# Swapping side chains on a minibinder for a Nocardia tail assembly chaperone

The target is a tail assembly chaperone E/41/14-like protein from Nocardia.

Target sequence: MSSPQAPVTPTPDKVKEDFVERVGSVEVRLPSLTYLKPGTIRRIRRLGLTDALYTIIELSVPGEVLAALDDMDHDSYHRLIASWQRHSGVSLGES

Starting binder: SAAEMQAALEAVKDRLLDLIDAERDPERKRLIESVHAHVLQYLLVHGMVASAEGFFAHLEAHASGETLRTLEELRREDPEFGRQIRAVERALQ

Predicted structure:
């Protein structure tokens, strides 16, 4: 039996807005992965995908925010990345 | 499997970089870069859960007609790219 599926009610499916999340006392703001600037793509396109994601973070946040991210426990950090990816990928239809 | 799909799309992404480097016509180079950007962005969003259905849906939703035509041209012109795209398509089935 397939899992129950909520009705797919797509909103505008392109998320151009930054991903914004609070981590402790700091605000983390990251660009949508679907709308990366051409310069960013050139910087990361030859990296492995994990290194690319980390590099985008380093390019996008101030040092104090990066330090807060570095202090996160591994599971919370992974959930943040997954949320960023989900925010960025809403345009692909519901799965 | 999802791992096989991921590897196939990564091969597509990497081959597109080679095709970009080889292309001498600036306008066509820019179009190939557009194809690559869409593949890369899809992989960044989905990582290890990438799917052929999602990949093609992403292209249809975001890529211009010129970008899609360029992808089809590369598929016919470059046997390695063609094999890699067909591998993505077969993983859906």
């Amino acid at each position: 039996m397939s899992s129950p599926q909520a009705p797919v009610t797509p909103t505008p499916d392109k998320v151009k807005e930054d991903f914004v999340e609070r981590v402790g006392s700091v605000e983390v703001r990251l660009p949508s992965l679907t709308y990366l600037k051409p310069g960013t793509i050139r910087r990361i396109r030859r990296l492995g995908l994990t290194d690319a994601l980390y590099t985008i973070i380093e390019l996008s946040v101030p040092g104090e925010v990066l330090a807060a991210l570095d202090d996160m426990d591994h599971d919370s950090y992974h959930r943040l990345i997954a949320s960023w990816q989900r925010h960025s990928g809403v345009s692909l239809g519901e799965s | 499997s999802a791992a096989e799909m991921q590897a196939a799309l990564e091969a597509v992404k990497d081959r597109l970089l080679d095709l970009i480097d080889a292309e001498r016509d600036p306008e066509r180079k820019r179009l190939i870069e557009s194809v690559h950007a869409h593949v890369l962005q899809y992989l960044l969003v989905h990582g290890m859960v990438a799917s052929a259905e999602g990949f093609f849906a992403h292209l249809e939703a975001h890529a211009s007609g010129e970008t899609l035509r360029t992808l089809e041209e590369l598929r016919r012109e470059d046997p390695e790219f063609g094999r890699q795209i067909r591998a993505v398509e077969r993983a859906l089935q």

Every structure here, and every gain, loss or tie, is a computed estimate rather than a measurement.

## Phenylalanine in place of His58 and His62

What do two greasier rings do on the binder's third helix? Predicted binding is greatly improved. Position 58 moves from target Leu92 to Thr34, while 62 trades target Lys14 for Val15, Thr34, Tyr35 and Val90. Phenylalanine plausibly suits this largely nonpolar patch better than histidine. The pair becomes the running best, the base for further swaps until something beats it.

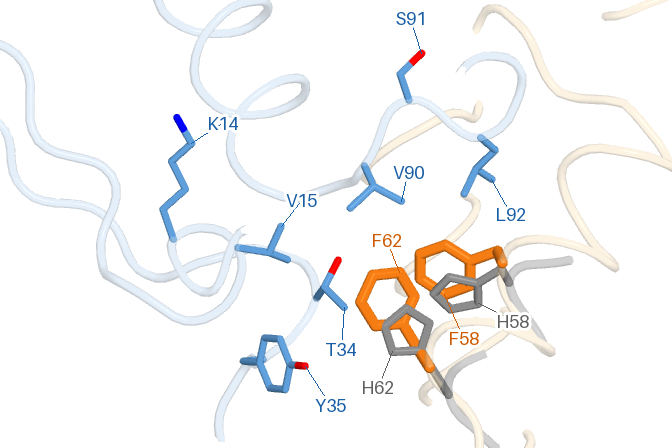
Phe58 and Phe62 near target Thr34 and Tyr35, with old side chains gray, new ones orange and target residues blue. Only one of the repeated predictions is pictured each time, with dashes for its possible hydrogen bonds; the text follows the consensus of the predictions, so the two can differ.

## Tyrosine in place of Glu10 and Val45, valine in place of Tyr42

How does reshuffling bulk on the first two helices fare? The predicted effect is strongly negative, with no reliable binding pose. Glu10 lay against target Leu49, and Val45 against target Leu33 and Ser88; Tyr42 had no stable partner. Either tyrosine may be too large.

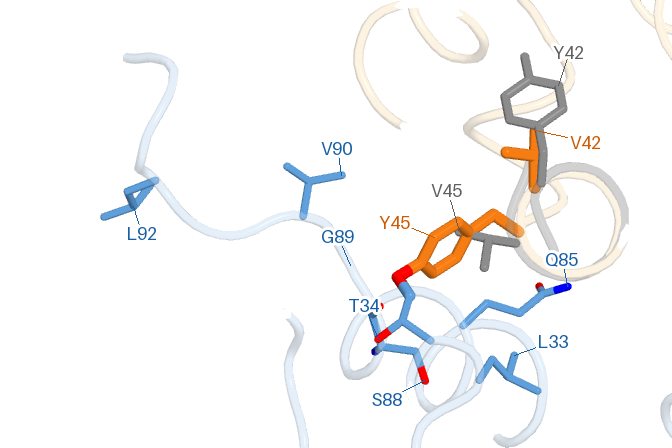
Tyr45 and Val42 with target Leu33, Ser88 and Leu92.

## Glutamate in place of Phe58, leucine in place of Phe62

Can the third helix do without these rings? Predicted binding is reduced. Glu58 touches target Val90 instead of Thr34. Leu62 keeps Val90 but exchanges target Val15, Thr34 and Tyr35 for Asp13 and Lys14, suggesting poorer nonpolar packing. Both phenylalanines stay.

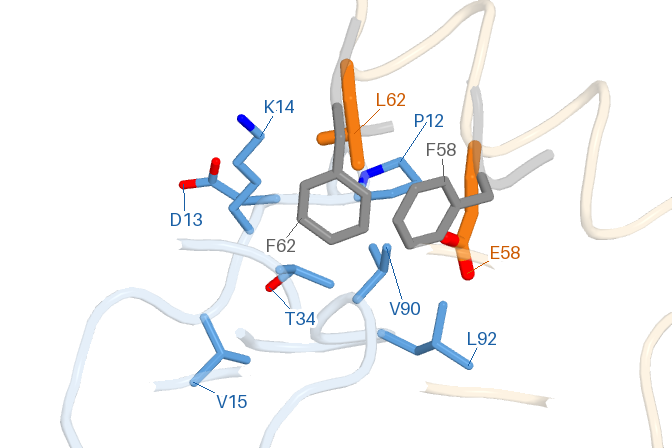
Glu58 and Leu62 near target Lys14, Thr34 and Val90.

## Asparagine in place of His36, isoleucine in place of Gln41, glutamate in place of Ala61

What comes of this mix on the second and third helices? The modelled interface improves, giving a new running best. The contacts don't explain why. Asn36 only grazes target Arg45, where histidine packed; Ile41 still rests on target Thr34 but cannot form glutamine's hydrogen bond to its backbone. Position 61 has no stable partner either way, and both phenylalanines lose some packing.

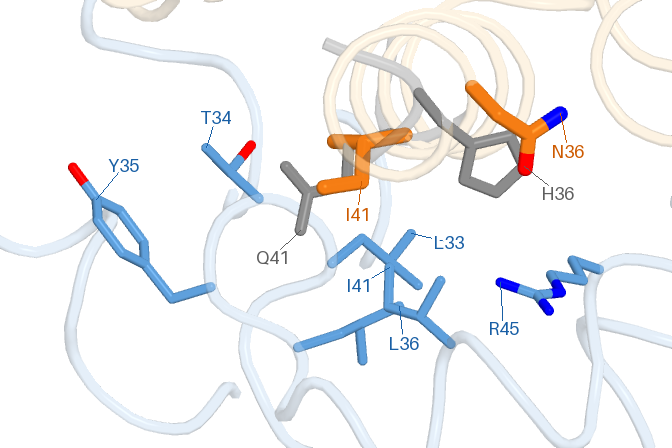
Ile41 and Asn36 with target Thr34 and Arg45.

## Phenylalanine in place of Glu33, tyrosine in place of Val45, alanine in place of Glu61

Does the second helix welcome two more aromatics as position 61 reverts? Predicted binding is sharply reduced, and the binder finds no settled position. Phenylalanine cannot reproduce Glu33's salt bridge to target Arg45, and tyrosine may again crowd Val45's spot.

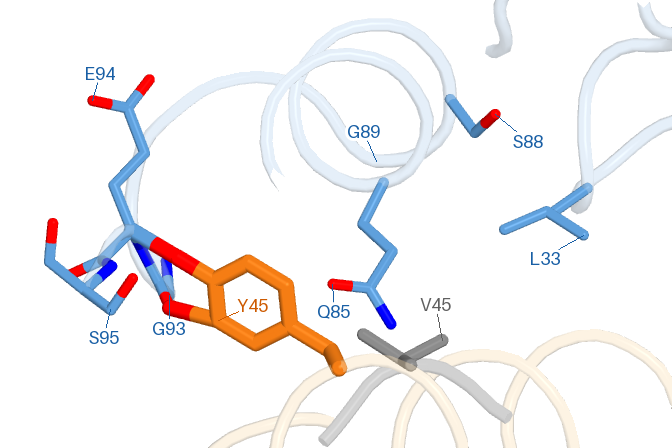
Tyr45 beside target Leu33 and Ser88.

## Proline in place of Gly65, valine in place of Thr70

Do swaps on the fourth helix matter? The modelled interface deteriorates badly. Neither position holds a steady target contact before or after, though binder Ala37 loses touch with target Ile41. Rigid proline might disturb the fold, but the contacts leave the drop largely unexplained.

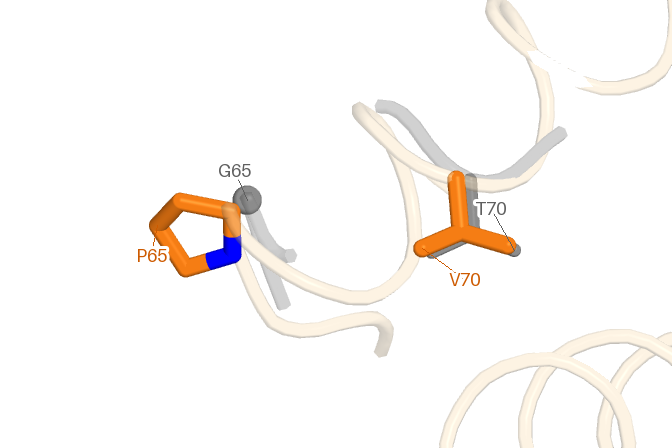
Pro65 and Val70, with no target residue close enough to draw.

## Arginine in place of Asn36, isoleucine in place of Leu43

What happens with a longer reach and a new branch on the second helix? The predicted effect is strongly negative. Arg36 hydrogen-bonds to the backbone of target Arg45 and Leu47 and leans on Arg46, while Ile43 keeps target Leu49. But the binder shifts, and despite extra second-helix packing, its Gln6, Lys13 and Leu17 each lose a contact. The new bonds may come at the first helix's expense.

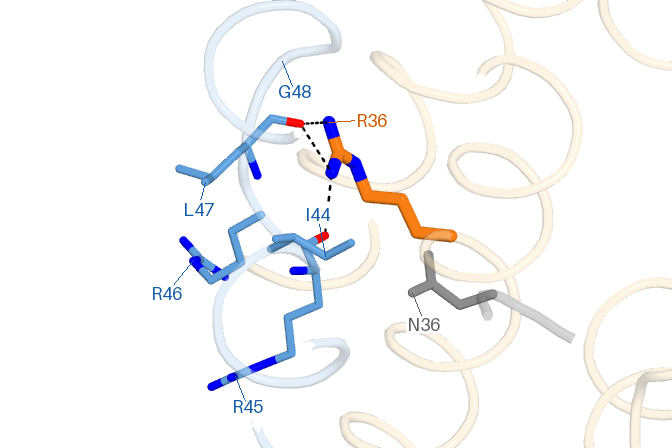
Arg36 near target Arg45, Arg46 and Leu47.

## Asparagine in place of Ile41, arginine in place of Val45

Can these second-helix positions turn polar? Predicted binding is heavily reduced, leaving no trustworthy pose. Ile41 covered target Thr34, and Val45 met target Leu33 and Ser88. A long, charged arginine probably fits poorly where compact valine sat.

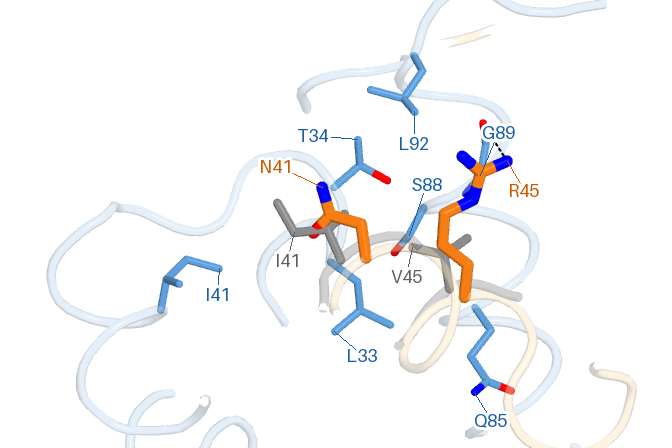
Arg45 and Asn41 of the binder, with target Leu33, Thr34 and Ser88.

## Arginine in place of Glu33, glutamate in place of Leu40

How does rearranging charge along the second helix go? The modelled interface deteriorates severely, and docking becomes uncertain. Arg33 would probably repel target Arg45, glutamate's former partner. Glu40 would put a charge where leucine packed against target Ile44 and Arg45.

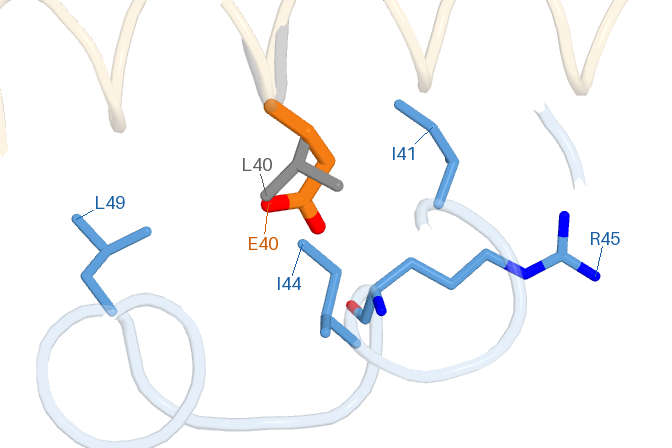
Glu40, overlaid on the earlier pose, with target Ile44 and Arg45.

## Threonine in place of Asp21, glutamine in place of Glu33, valine in place of Leu44

What if two acids go neutral and a leucine shrinks? Predicted binding is greatly reduced, with no dependable pose. The swaps remove the charges that paired with target Arg46 and Arg45. Valine may also fall short of target Leu53, which Leu44 reached.

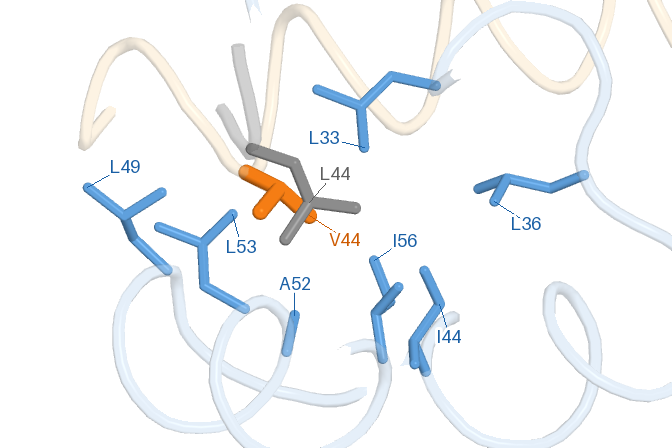
Val44 near target Leu49 and Leu53.

## Histidine in place of Leu44, methionine in place of Phe58, isoleucine in place of Phe62

Are these three hydrophobic residues replaceable? The predicted effect is strongly negative, and no clear complex emerges. Polar histidine seems ill suited to Leu44's place against target Leu53. Phe62's ring, which rested on target Thr34, also goes; Phe58 only brushed that residue.

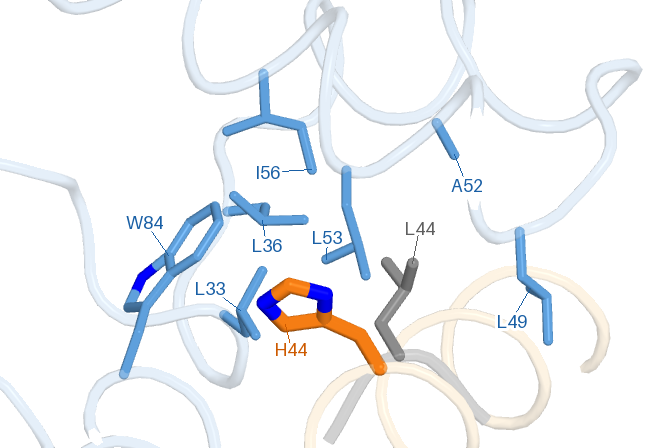
His44, overlaid on the earlier pose, near target Leu33 and Leu53.

## Glutamine in place of Glu33, phenylalanine in place of Leu43, isoleucine in place of Glu61

Does shedding two charges and adding a ring help? Predicted binding is much reduced, and the binder's placement is unresolved. Glutamine resembles Glu33 but lacks the charge that engaged target Arg45. Phenylalanine may overfill Leu43's space beside target Leu49, while Glu61 had no lasting contact to lose.

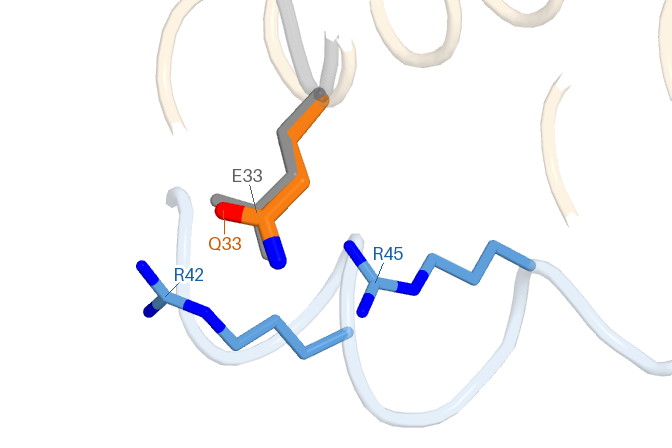
Gln33, overlaid on the earlier pose, with target Arg42 and Arg45.

## Phenylalanine in place of Glu10, tryptophan in place of Leu17, isoleucine in place of Ala37

What do bigger side chains bring to the first two helices? The modelled interface deteriorates sharply. Phe10 keeps target Leu49 and adds Gly48, Trp17 stays on target Arg45 and Arg46, and Ile37 on target Ile41. Yet binder Lys13 and Glu33 lose their bonds to Arg45, and binder Leu43 leaves Leu49. The bulk may prop the surfaces apart.

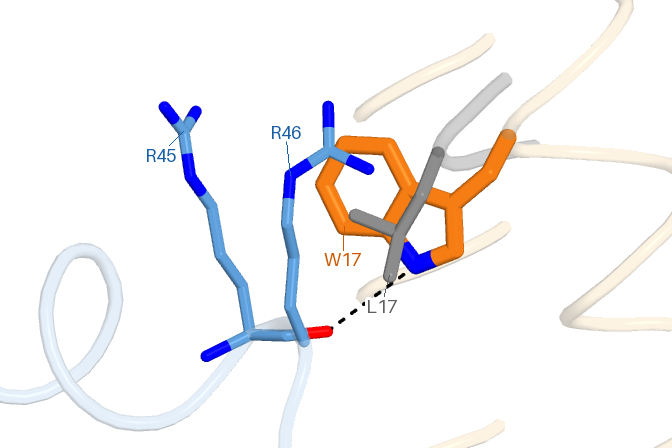
Trp17 beside target Arg45 and Arg46.

## Aspartate in place of Glu33, glutamate in place of Asn36, asparagine in place of Val45

How does a more polar second helix perform? Predicted binding is reduced. Asp33 preserves the salt bridge to target Arg45 and Glu36 adds another. Asn45 keeps target Ser88 and hydrogen-bonds to Thr34 but gives up Leu33, and binder Ala37 slips off target Ile41. The polar gains apparently fail to repay the lost packing.

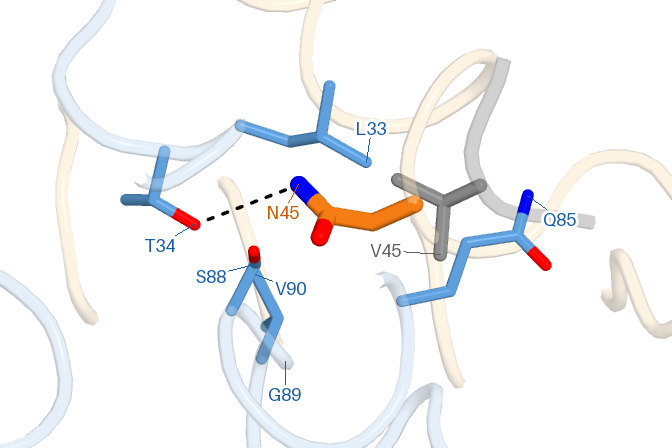
Asn45 with target Leu33, Thr34 and Ser88.

## Arginine in place of Leu17 and Asn36, glutamate in place of Phe62

What about a new charge on each of three helices? The predicted effect is severely negative, with no convincing pose. Leu17 lay along target Arg45 and Arg46, and Asn36 skimmed Arg45, so both arginines would face like charges. Glu62 also removes the ring from target Thr34.

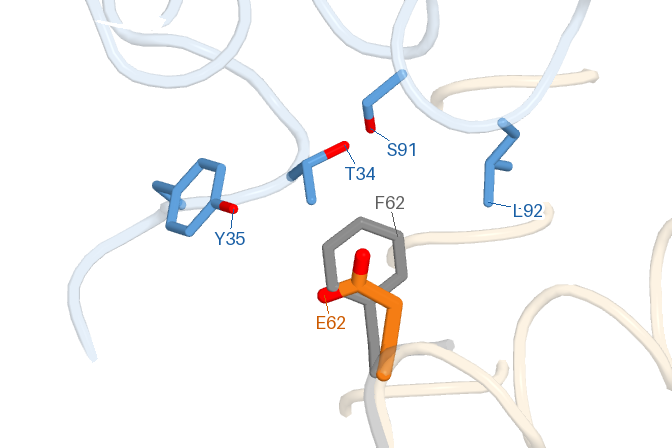
Glu62, overlaid on the earlier pose, near target Thr34 and Tyr35.

## Aspartate in place of Glu10, glutamine in place of Leu40, leucine in place of Glu61

What follows from one swap on each of the first three helices? Predicted binding is greatly reduced, and the pose is in doubt. Shorter aspartate may miss target Leu49, and glutamine offers target Ile44 and Arg45 less nonpolar surface than leucine did. Glu61 had no regular partner.

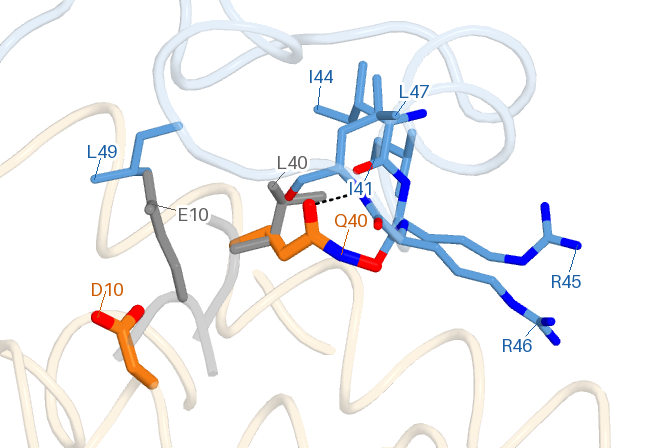
Gln40 and Asp10 with target Ile44, Arg45 and Leu49.

## Methionine in place of Glu33, tyrosine in place of Ala37, alanine in place of Leu43

Can bulk be redistributed along the second helix? The modelled interface deteriorates drastically, with no assured docking. Methionine forfeits the salt bridge to target Arg45, tyrosine may crowd target Ile41 where alanine fitted, and Ala43 probably cannot reach target Leu49.

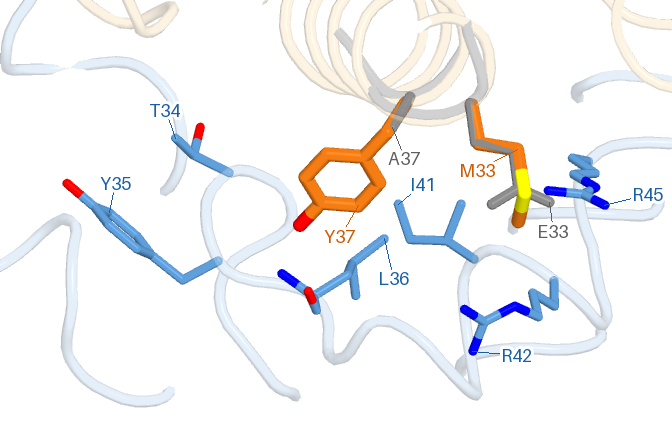
Tyr37 and Met33, overlaid on the earlier pose, near target Ile41 and Arg45.

## Tyrosine in place of Glu33, isoleucine in place of Leu44

How do a ring and a leucine isomer fare on the second helix? Predicted binding is steeply reduced, again without a reliable pose. Tyrosine has no charge to offer target Arg45, and isoleucine's earlier branch may fit target Leu53 less well. Either could be responsible.

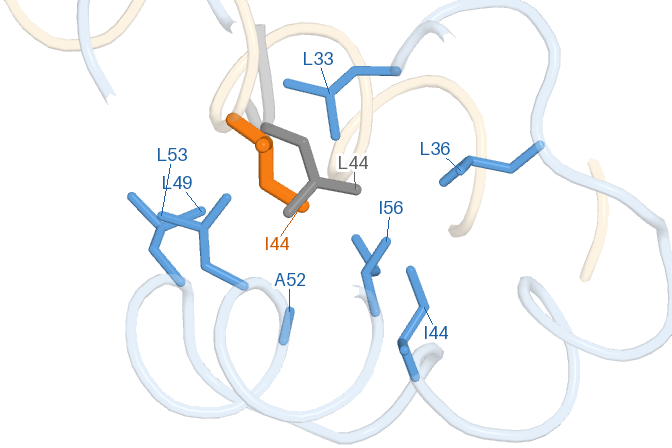
Ile44 of the binder near target Leu49 and Leu53.

## What this target wants

The best design comes from the fourth round and carries Asn36, Ile41, Phe58, Glu61 and Phe62. Its predicted binding is greatly improved over the start, with a confidently modelled interface.

Best binder: SAAEMQAALEAVKDRLLDLIDAERDPERKRLIESVNAHVLIYLLVHGMVASAEGFFAFLEEFASGETLRTLEELRREDPEFGRQIRAVERALQ

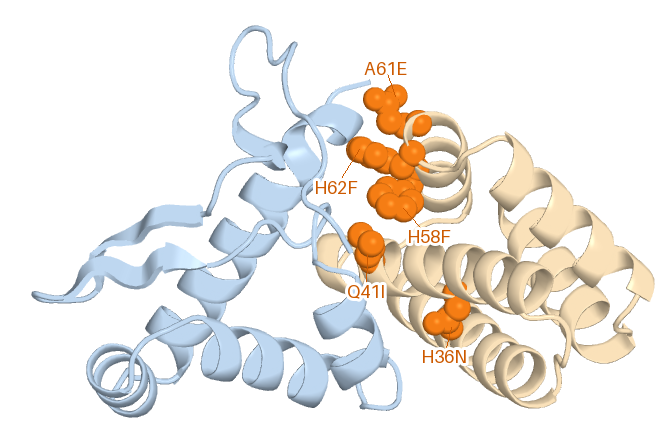
The final complex, with the target pale blue, the binder pale orange and changed side chains as orange spheres.

Because the swaps came in groups, each position's role is an inference. The predictions favor acids at binder positions 21 and 33, facing target Arg46 and Arg45, with binder Leu17 lying along both arginines and Lys13 bonding to Arg45's backbone.

They also favor a closely fitting nonpolar second helix: Ala37 on target Ile41, Leu40 on Ile44, Ile41 on Thr34, Leu43 on Leu49, and Val45 on Leu33 and Ser88. Binder Leu44 meets target Leu53 and bonds through its backbone to Gln85. On the third helix, the preferred pair is phenylalanine at 58 and 62, near target Thr34.

The predictions argue against removing the charge at 33, bringing arginine near the target's arginines, enlarging 37 or 45, and making 40 or 44 polar. Extra hydrogen bonds or salt bridges bring no predicted gain in variants that lose existing packing.